# Substitutions in a minibinder designed against NATD1

Target, protein NATD1 from Chrysomeloidea (possibly a single domain): MARFYTIRSNIINSAIIDCASKRIFKVRLDGSENYATVGYEQIDDNTYNLVHTNIPEELQGRGLGTILAQRIFEHLVNNNKKFKLTCEFLQNVYAKKFSDKYSAYVI

Starting binder, 70 residues: NELTEEELEKERQLEYFERIFRRLRKKQKDPSRAQELLFYQDAIGYDLNEGKSFEDSLAEVRALEREFSQ

In silico complex, binder last:
């Protein structure tokens, strides 16, 4: 139980790691090799397609995916990148919470 | 290291919602509808942790129960 709030804080605060060799953005969940990830295709130097989101099953459904989506969208926007949302989960989060804010960046 | 009373209550509420959503997902024949429920569960959990009232969150969960039981 206390572990969840530590993990939530880590997703909010930890650096986004761009692992280009594996085509994933990842955020460390704890002090071990546990990551939340967003898989991508880089369409060109300035454009990404976000294709899947992965959070450990036991942590799903508690808002961590929505936080991760927000972090990834802000990361891309702050780096002046445009993105497509093939991942259904990310598409739904975008449509519900972020479409007004990021519409100029979504293709 | 100890959860506050507020955090403990939110944990109970999230666990209650998780049981409901798990039951709903298991009843879905269409995988796309089951995936949609995962999104709704996560969104409701996010809002609850951001301070939305349990009563309002539960009303959303009940509406989803009605919609996804058809």
């Amino acid at each position: 139980m206390a572990r969840f709030y530590t993990i939530r804080s880590n997703i909010i605060n930890s650096a986004i790691i761009d692992c280009a060799s594996k085509r994933i953005f990842k955020v460390r969940l704890d002090g071990s090799e546990n990551y939340a990830t967003v898989g991508y295709e880089q369409i060109d130097d300035n454009t990404y397609n976000l294709v899947h989101t992965n959070i450990p099953e036991e942590l799903q459904g508690r808002g961590l995916g929505t936080i991760l989506a927000q972090r990834i969208f802000e990361h891309l926007v702050n780096n002046n990148k445009k993105f497509k949302l093939t991942c259904e989960f990310l598409q739904n989060v975008y449509a519900k919470k972020f479409s007004d804010k990021y519409s100029a960046y979504v293709i | 290291n100890e959860l506050t009373e507020e955090e403990l209550e939110k944990e109970r509420q999230l666990e209650y919602f998780e049981r409901i959503f798990r039951r709903l997902r298991k009843k879905q024949k269409d995988p796309s509808r089951a995936q949609e429920l995962l999104f709704y569960q996560d969104a409701i959990g996010y809002d609850l942790n951001e301070g939305k009232s349990f009563e309002d969150s539960l009303a959303e969960v009940r509406a989803l129960e009605r919609e996804f039981s058809q």

The site on the target centred on the Q60–G63 loop and the helix beginning at L64. It was flanked by helical residues F4, Y5 and R8 on one side and E88 to K97 on the other. The binder faced it mainly with its second helix.

All structures and effects came from comparing predicted complexes, not from measurements. Each step was judged against the parent sequence, the best design up to that point. Substituted positions always refer to the binder.

## Step 1

Q to S at position 35 was paired with F to Y at position 39. Q35 had grazed target E88, and F39 had rested against target F89, N92, V93 and K96. Introduced into this binder, the pair was predicted to be neutral and was not kept. S35 hydrogen-bonded to E88, while Y39 preserved the ring's contacts, suggesting room for a hydroxyl.

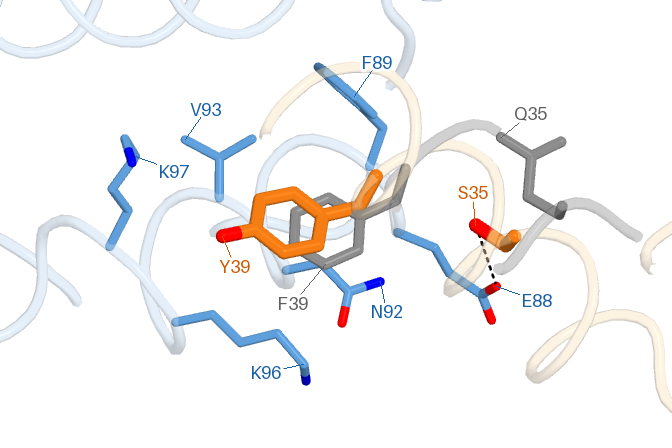
Substitutions at 35 and 39 near target E88, F89, N92 and K96, with old side chains gray, new ones orange and target residues blue. Dashes in these pictures mark polar contacts in a single prediction; a bond that most other predictions lack is treated as absent in the text.

## Step 2

E to L at position 15 accompanied E to I at position 50. E15 had brushed target M1 and R62, and E50 had formed a salt bridge with target R8. The change seemed to hurt predicted binding and was dropped. L15 remained peripheral and I50 found no stable partner, so the lost charge pair was a plausible cause.

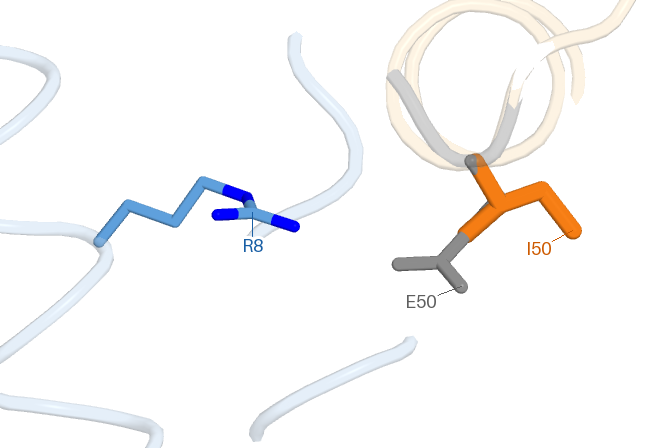
E to I at position 50, with target R8.

## Step 3

The substitutions were E to Q at position 11 and Q to H at position 35. E11 had contacted target M1 and Y5 and paired with R62, while Q35 had skimmed target E88. Where both were made, predicted affinity was preserved, and the parent sequence stood. Neither new residue made more than glancing contact, so the E11 salt bridge appeared dispensable.

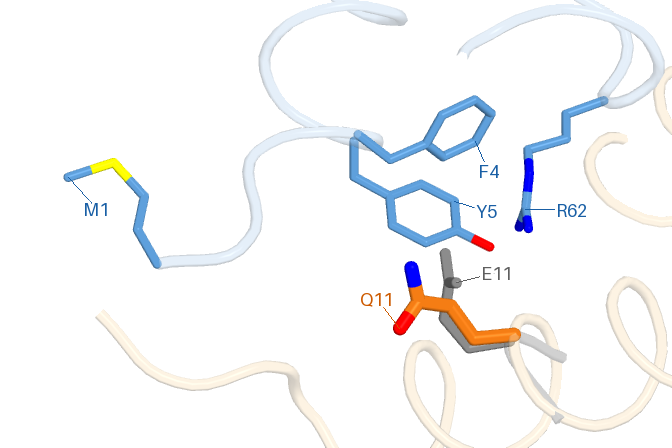
E to Q at position 11, with target M1, Y5 and R62.

## Step 4

Q to Y at position 41 joined D to W at position 42. Q41 had touched target G61, and D42 had hydrogen-bonded to the target backbone at G63, G65 and T66 and to the T66 side chain. The pair was a large predicted setback and was discarded. No reliable binding mode emerged, perhaps because bulky rings could neither fit against the loop nor replace the carboxylate.

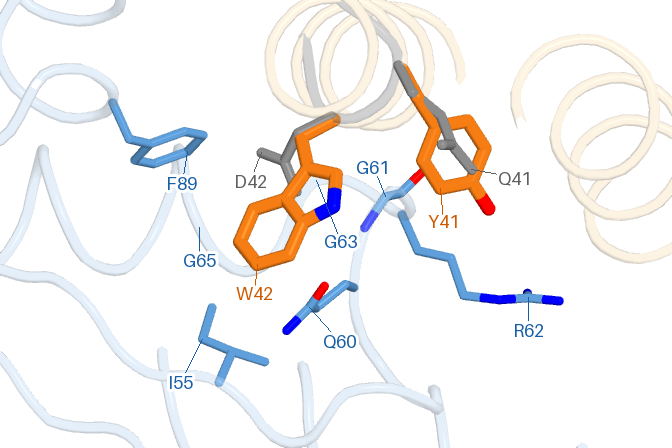
Substitutions at 41 and 42, overlaid on the earlier pose, with target G61, G63 and F89.

## Step 5

D to S at position 42 was combined with E to I at position 50. D42 had gripped the target's G63–T66 backbone, and E50 had paired with target R8. The change seemed to hurt predicted binding severely and was rejected. The binder could not be placed with confidence. Since I50 had still allowed a defined complex in step 2, suspicion fell on the short, uncharged serine.

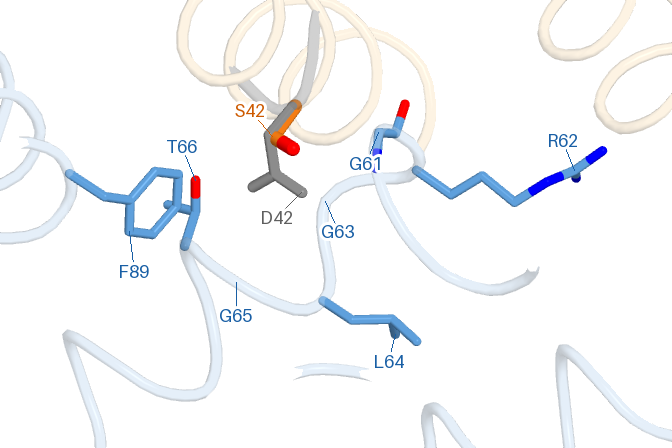
D to S at position 42, overlaid on the earlier pose, with target G63, G65 and T66.

## Step 6

E to K at position 7 came with D to G at position 42. E7 had lain against target Y5, and D42 against the start of the target's L64 helix. With both made, predicted affinity fell sharply, and neither was kept. Placement was again uncertain. A helix's first turn exposes backbone NH groups that suit a carboxylate, and glycine presumably left them unsatisfied.

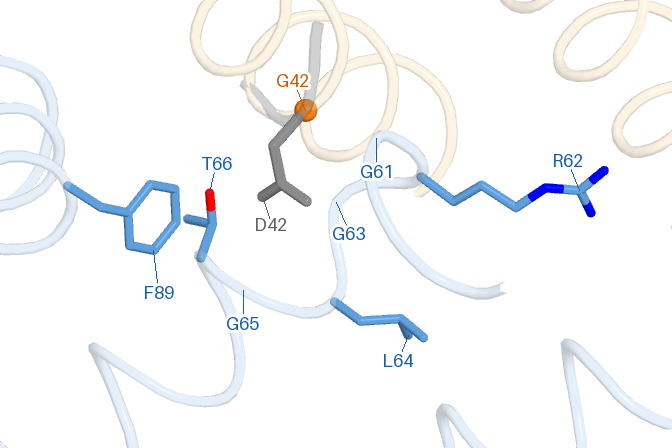
D to G at position 42, with target G63, G65 and T66.

## Step 7

L to V at position 3 was paired with D to L at position 42. L3 had covered target M1, A2 and Y5, and D42 had contacted target G61, G63 and F89 alongside its hydrogen bonds. The pair was a major predicted setback and was abandoned. No dependable complex was obtained. Leucine resembles aspartate in shape but cannot accept side-chain hydrogen bonds, suggesting that shape was insufficient.

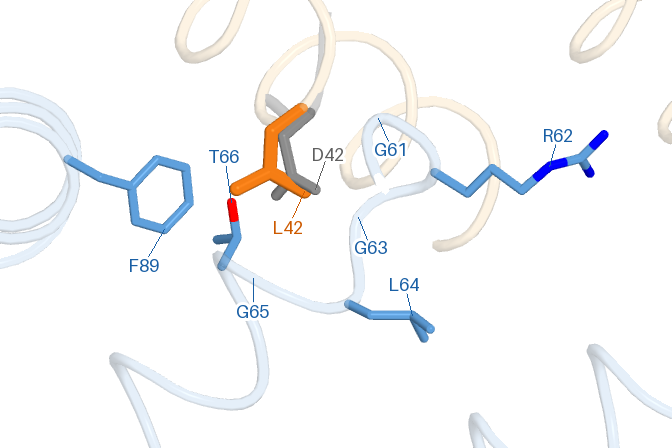
D to L at position 42, overlaid on the earlier pose, with target G63, T66 and F89.

## Step 8

The substitutions were E to D at position 18 and E to Q at position 36. E18 had formed a salt bridge with target R62, whereas E36 had no lasting partner. The change seemed to help predicted binding, and this variant became the parent sequence. Neither new residue engaged the target steadily, although binder R22 gained a salt bridge with target E57. The contacts did not clearly explain the gain.

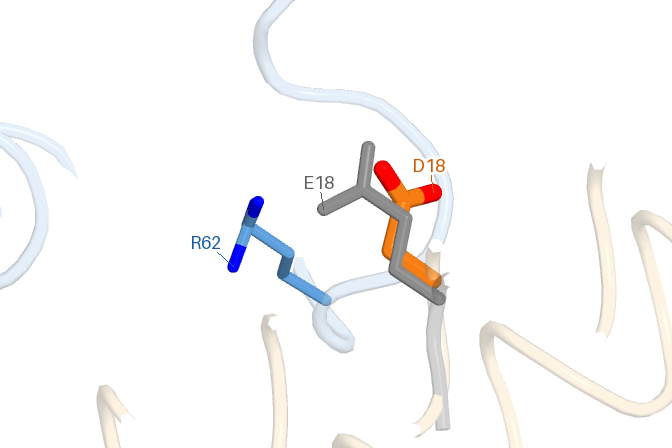
E to D at position 18, with target R62.

## Step 9

F to D at position 39 accompanied N to L at position 49. F39 had lain across target F89, N92, V93 and K96, and N49 had hydrogen-bonded to target Y5. Where both were made, predicted affinity climbed, and both were carried forward. D39 stayed against F89 and gained a hydrogen bond to N92. L49 nestled against target F4, Y5 and R8, a largely aromatic patch suited to leucine. Either could have supplied the gain.

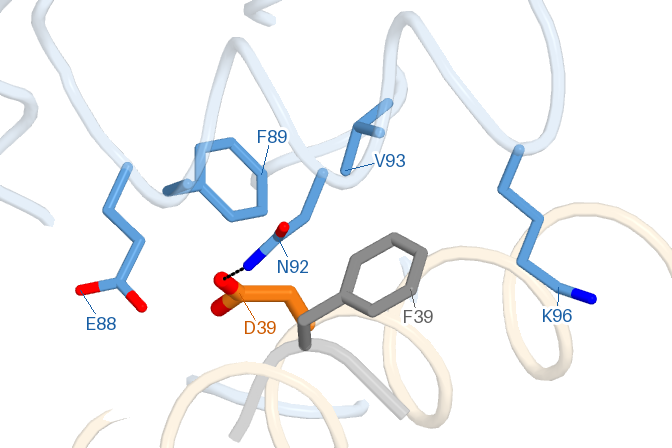
F to D at position 39, with target F89, N92, V93 and K96.

## Step 10

Q to R at position 35 joined Y to E at position 40. Q35 had touched target E88, and Y40 had leaned on target K96. The pair was predicted to be neutral, leaving the parent sequence unchanged. R35 and E40 formed salt bridges with those same partners, but exposed charge pairs may barely have repaid the cost of displacing water.

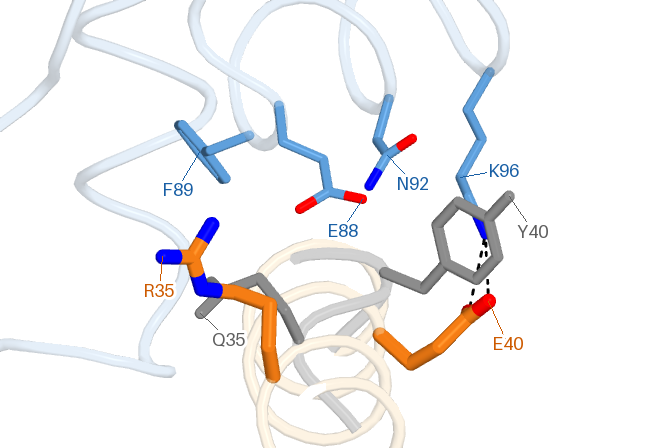
Substitutions at 35 and 40, with target E88 and K96.

## Step 11

Y to V at position 16 came with G to A at position 45. Y16 had no regular target contact, and G45 had grazed target R62 and G63. The change seemed to do nothing for predicted binding and was not adopted. V16 also made no steady contact. A45 met R62, but a main-chain hydrogen bond between binder D42 and target G63 disappeared, possibly offsetting it.

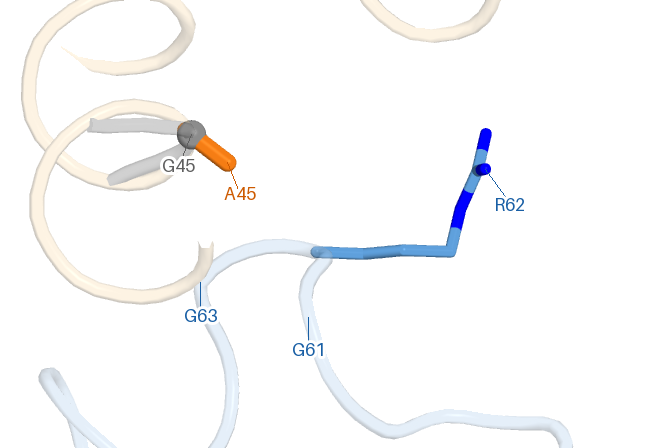
G to A at position 45, with target R62 and G63.

## Step 12

The substitutions were E to K at position 2 and D to K at position 47. E2 had no stable partner, while D47 had paired with target K97. With both made, predicted affinity slipped, and the variant was dropped. Neither lysine engaged the target steadily. Replacing the salt bridge with a like charge probably contributed.

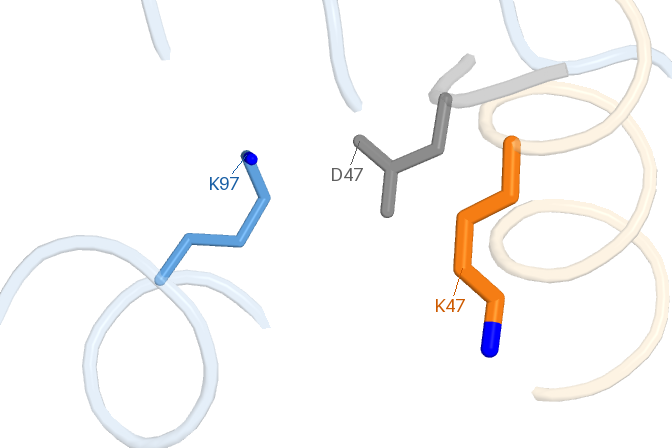
D to K at position 47, with target K97.

## Step 13

L to Q at position 3 accompanied D to Y at position 42. L3 had touched target Y5, and D42 had hydrogen-bonded along the target backbone between G61 and T66. The pair was a large predicted setback and was rejected. The binder's position became uncertain, suggesting that a hydroxyl on a bulky ring could not stand in for aspartate.

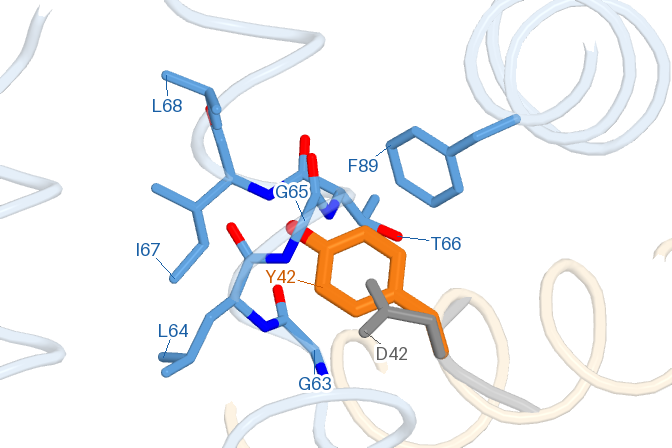
D to Y at position 42, overlaid on the earlier pose, with target G63, T66 and F89.

## Step 14

D to N at position 30 was combined with G to A at position 45. D30 had no persistent target contact, and G45 had skimmed target R62 and G63. The change seemed to leave predicted binding unaltered and was not kept. N30 gained no partner, and A45 repeated the trade seen in step 11, so a methyl group appeared merely tolerated.

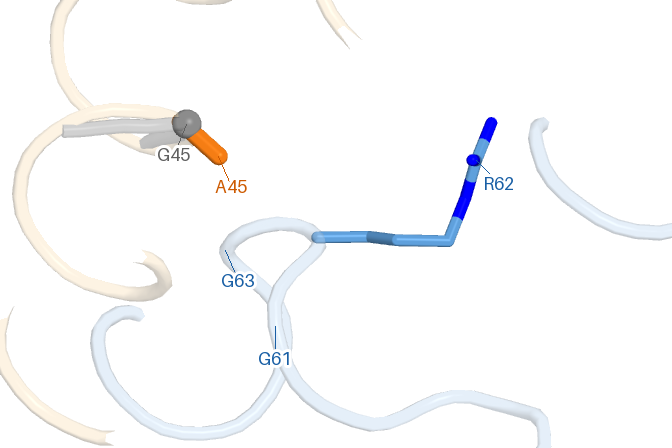
G to A at position 45, with target G61, R62 and G63.

## Step 15

E to W at position 2 joined Q to Y at position 41. E2 had lacked a steady partner, while Q41 had hydrogen-bonded to the backbone of target G61. Where both were made, predicted affinity dropped steeply, and the variant was discarded. W2 found no partner. Y41 touched G61 without the hydrogen bond, and binder D42 lost its bonds to target G61 and R62, suggesting that the ring disturbed the fit against the loop.

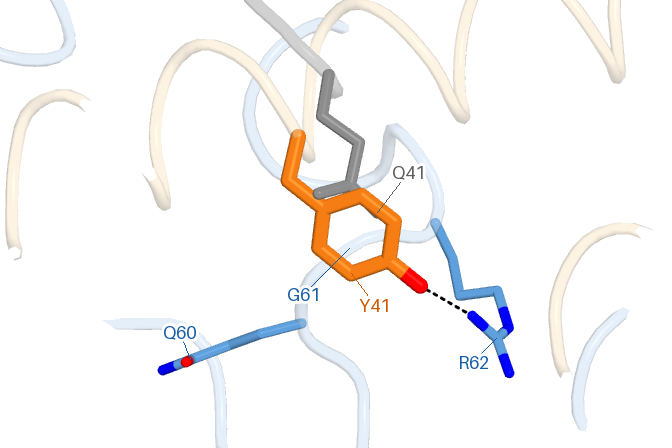
Q to Y at position 41, with target Q60, G61 and R62.

## Step 16

L to R at position 3 came with L to K at position 49. L3 had contacted target Y5, and L49 target F4, Y5 and R8. The pair was a severe predicted setback and was not retained. R3 still touched Y5, but K49 left the aromatic residues and placed its charge near R8. Lost packing and repulsion were likely contributors.

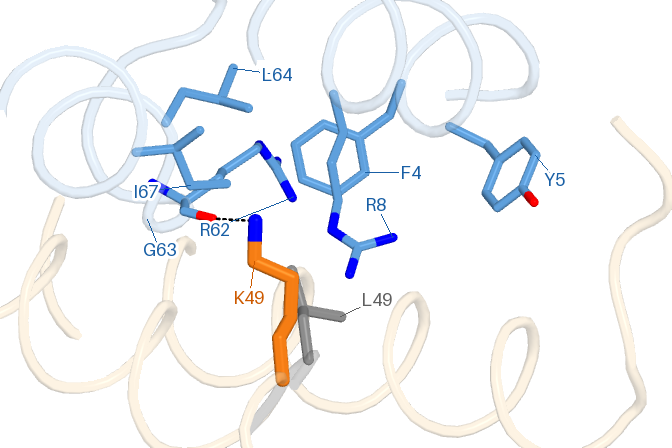
L to K at position 49, with target F4, Y5 and R8.

## Step 17

The substitutions were E to A at position 7 and L to S at position 49. E7 had touched target Y5 and made a backbone hydrogen bond with it, and L49 had covered target F4, Y5 and R8. The change seemed to hurt predicted binding greatly and was dropped. A7 kept both interactions, whereas S49 only brushed R8, pointing to lost hydrophobic packing at 49.

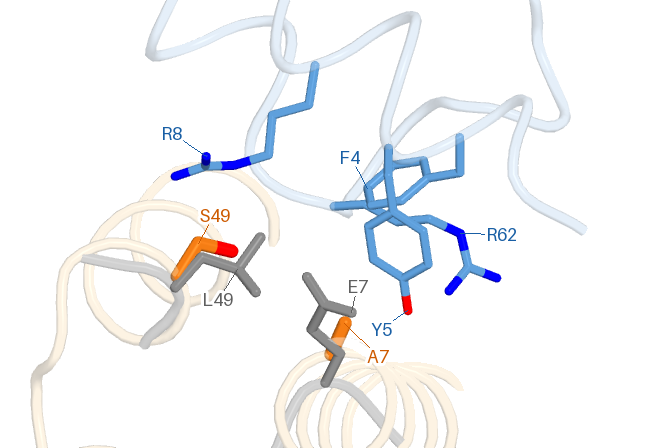
Substitutions at 7 and 49, with target F4, Y5 and R8.

## Step 18

E to R at position 11 accompanied D to E at position 39. E11 had grazed target Y5, and D39 had contacted target F89 and hydrogen-bonded to N92. With both made, predicted affinity fell far, and neither was kept. R11 reached target M1. E39 retained the hydrogen bond, but its longer side chain brought negative charge near target E88. Binder R22 also approached target R62, so either repulsion might have contributed.

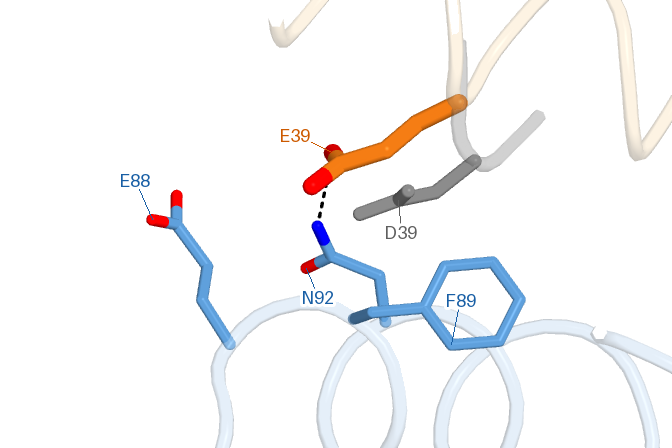
D to E at position 39, with target E88, F89 and N92.

## Step 19

D to E at position 42 was paired with Y to W at position 46. D42 had bound the backbone of the target loop and adjoining helix. Y46 had rested on target T66, I67 and K97 and hydrogen-bonded to Q70. The pair was a large predicted setback and was rejected. E42 kept much of the network but lost G61, while W46 kept the packing but lost Q70. Extra length or bulk may have spoiled a close fit.

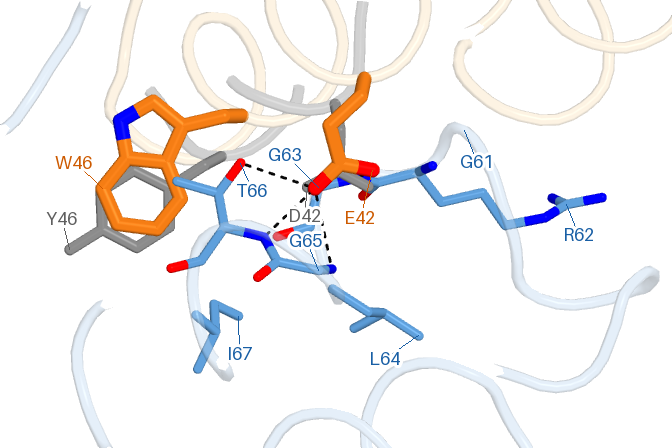
Substitutions at 42 and 46, with target G61, G63, T66 and I67.

## The resulting design and the target's preferences

The best design overall came from step 9: NELTEEELEKERQLEYFDRIFRRLRKKQKDPSRAQQLLDYQDAIGYDLLEGKSFEDSLAEVRALEREFSQ

It carried D18, Q36, D39 and L49, and its confidently modelled interface was predicted to bind better than the starting one.

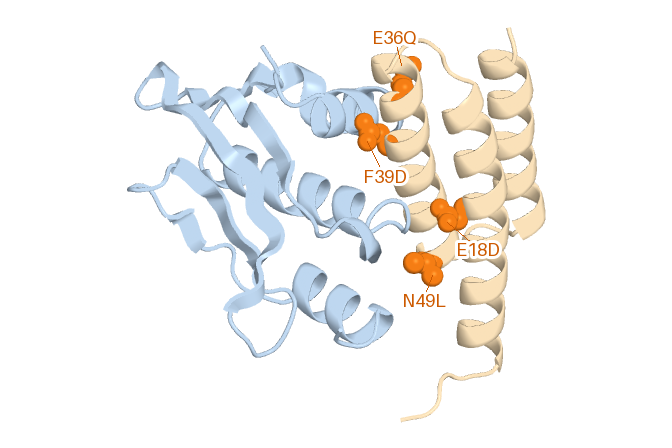
The complete complex, with the target pale blue, the binder pale orange and side chains differing from the start as orange spheres.

The predictions favored, above all, aspartate at binder position 42, bonded to the target backbone where the G61–G63 loop enters a helix. Every replacement, even glutamate, fared far worse, although each came with a second substitution. Beside it, they favored Q41 bonding to target G61 and Y46 covering target T66 and I67 while reaching Q70.

On the flanks, the favored binder had hydrophobic leucine at 49 against target F4 and Y5, a short aspartate at 39 bonding to target N92, and acidic residues at 47 and 50 opposite target K97 and R8. Positions 35 and 40 tolerated new salt bridges without net benefit. The predictions argued against larger rings at 41 or 46, small polar or basic residues at 49, and like charges near target R8, E88 or K97.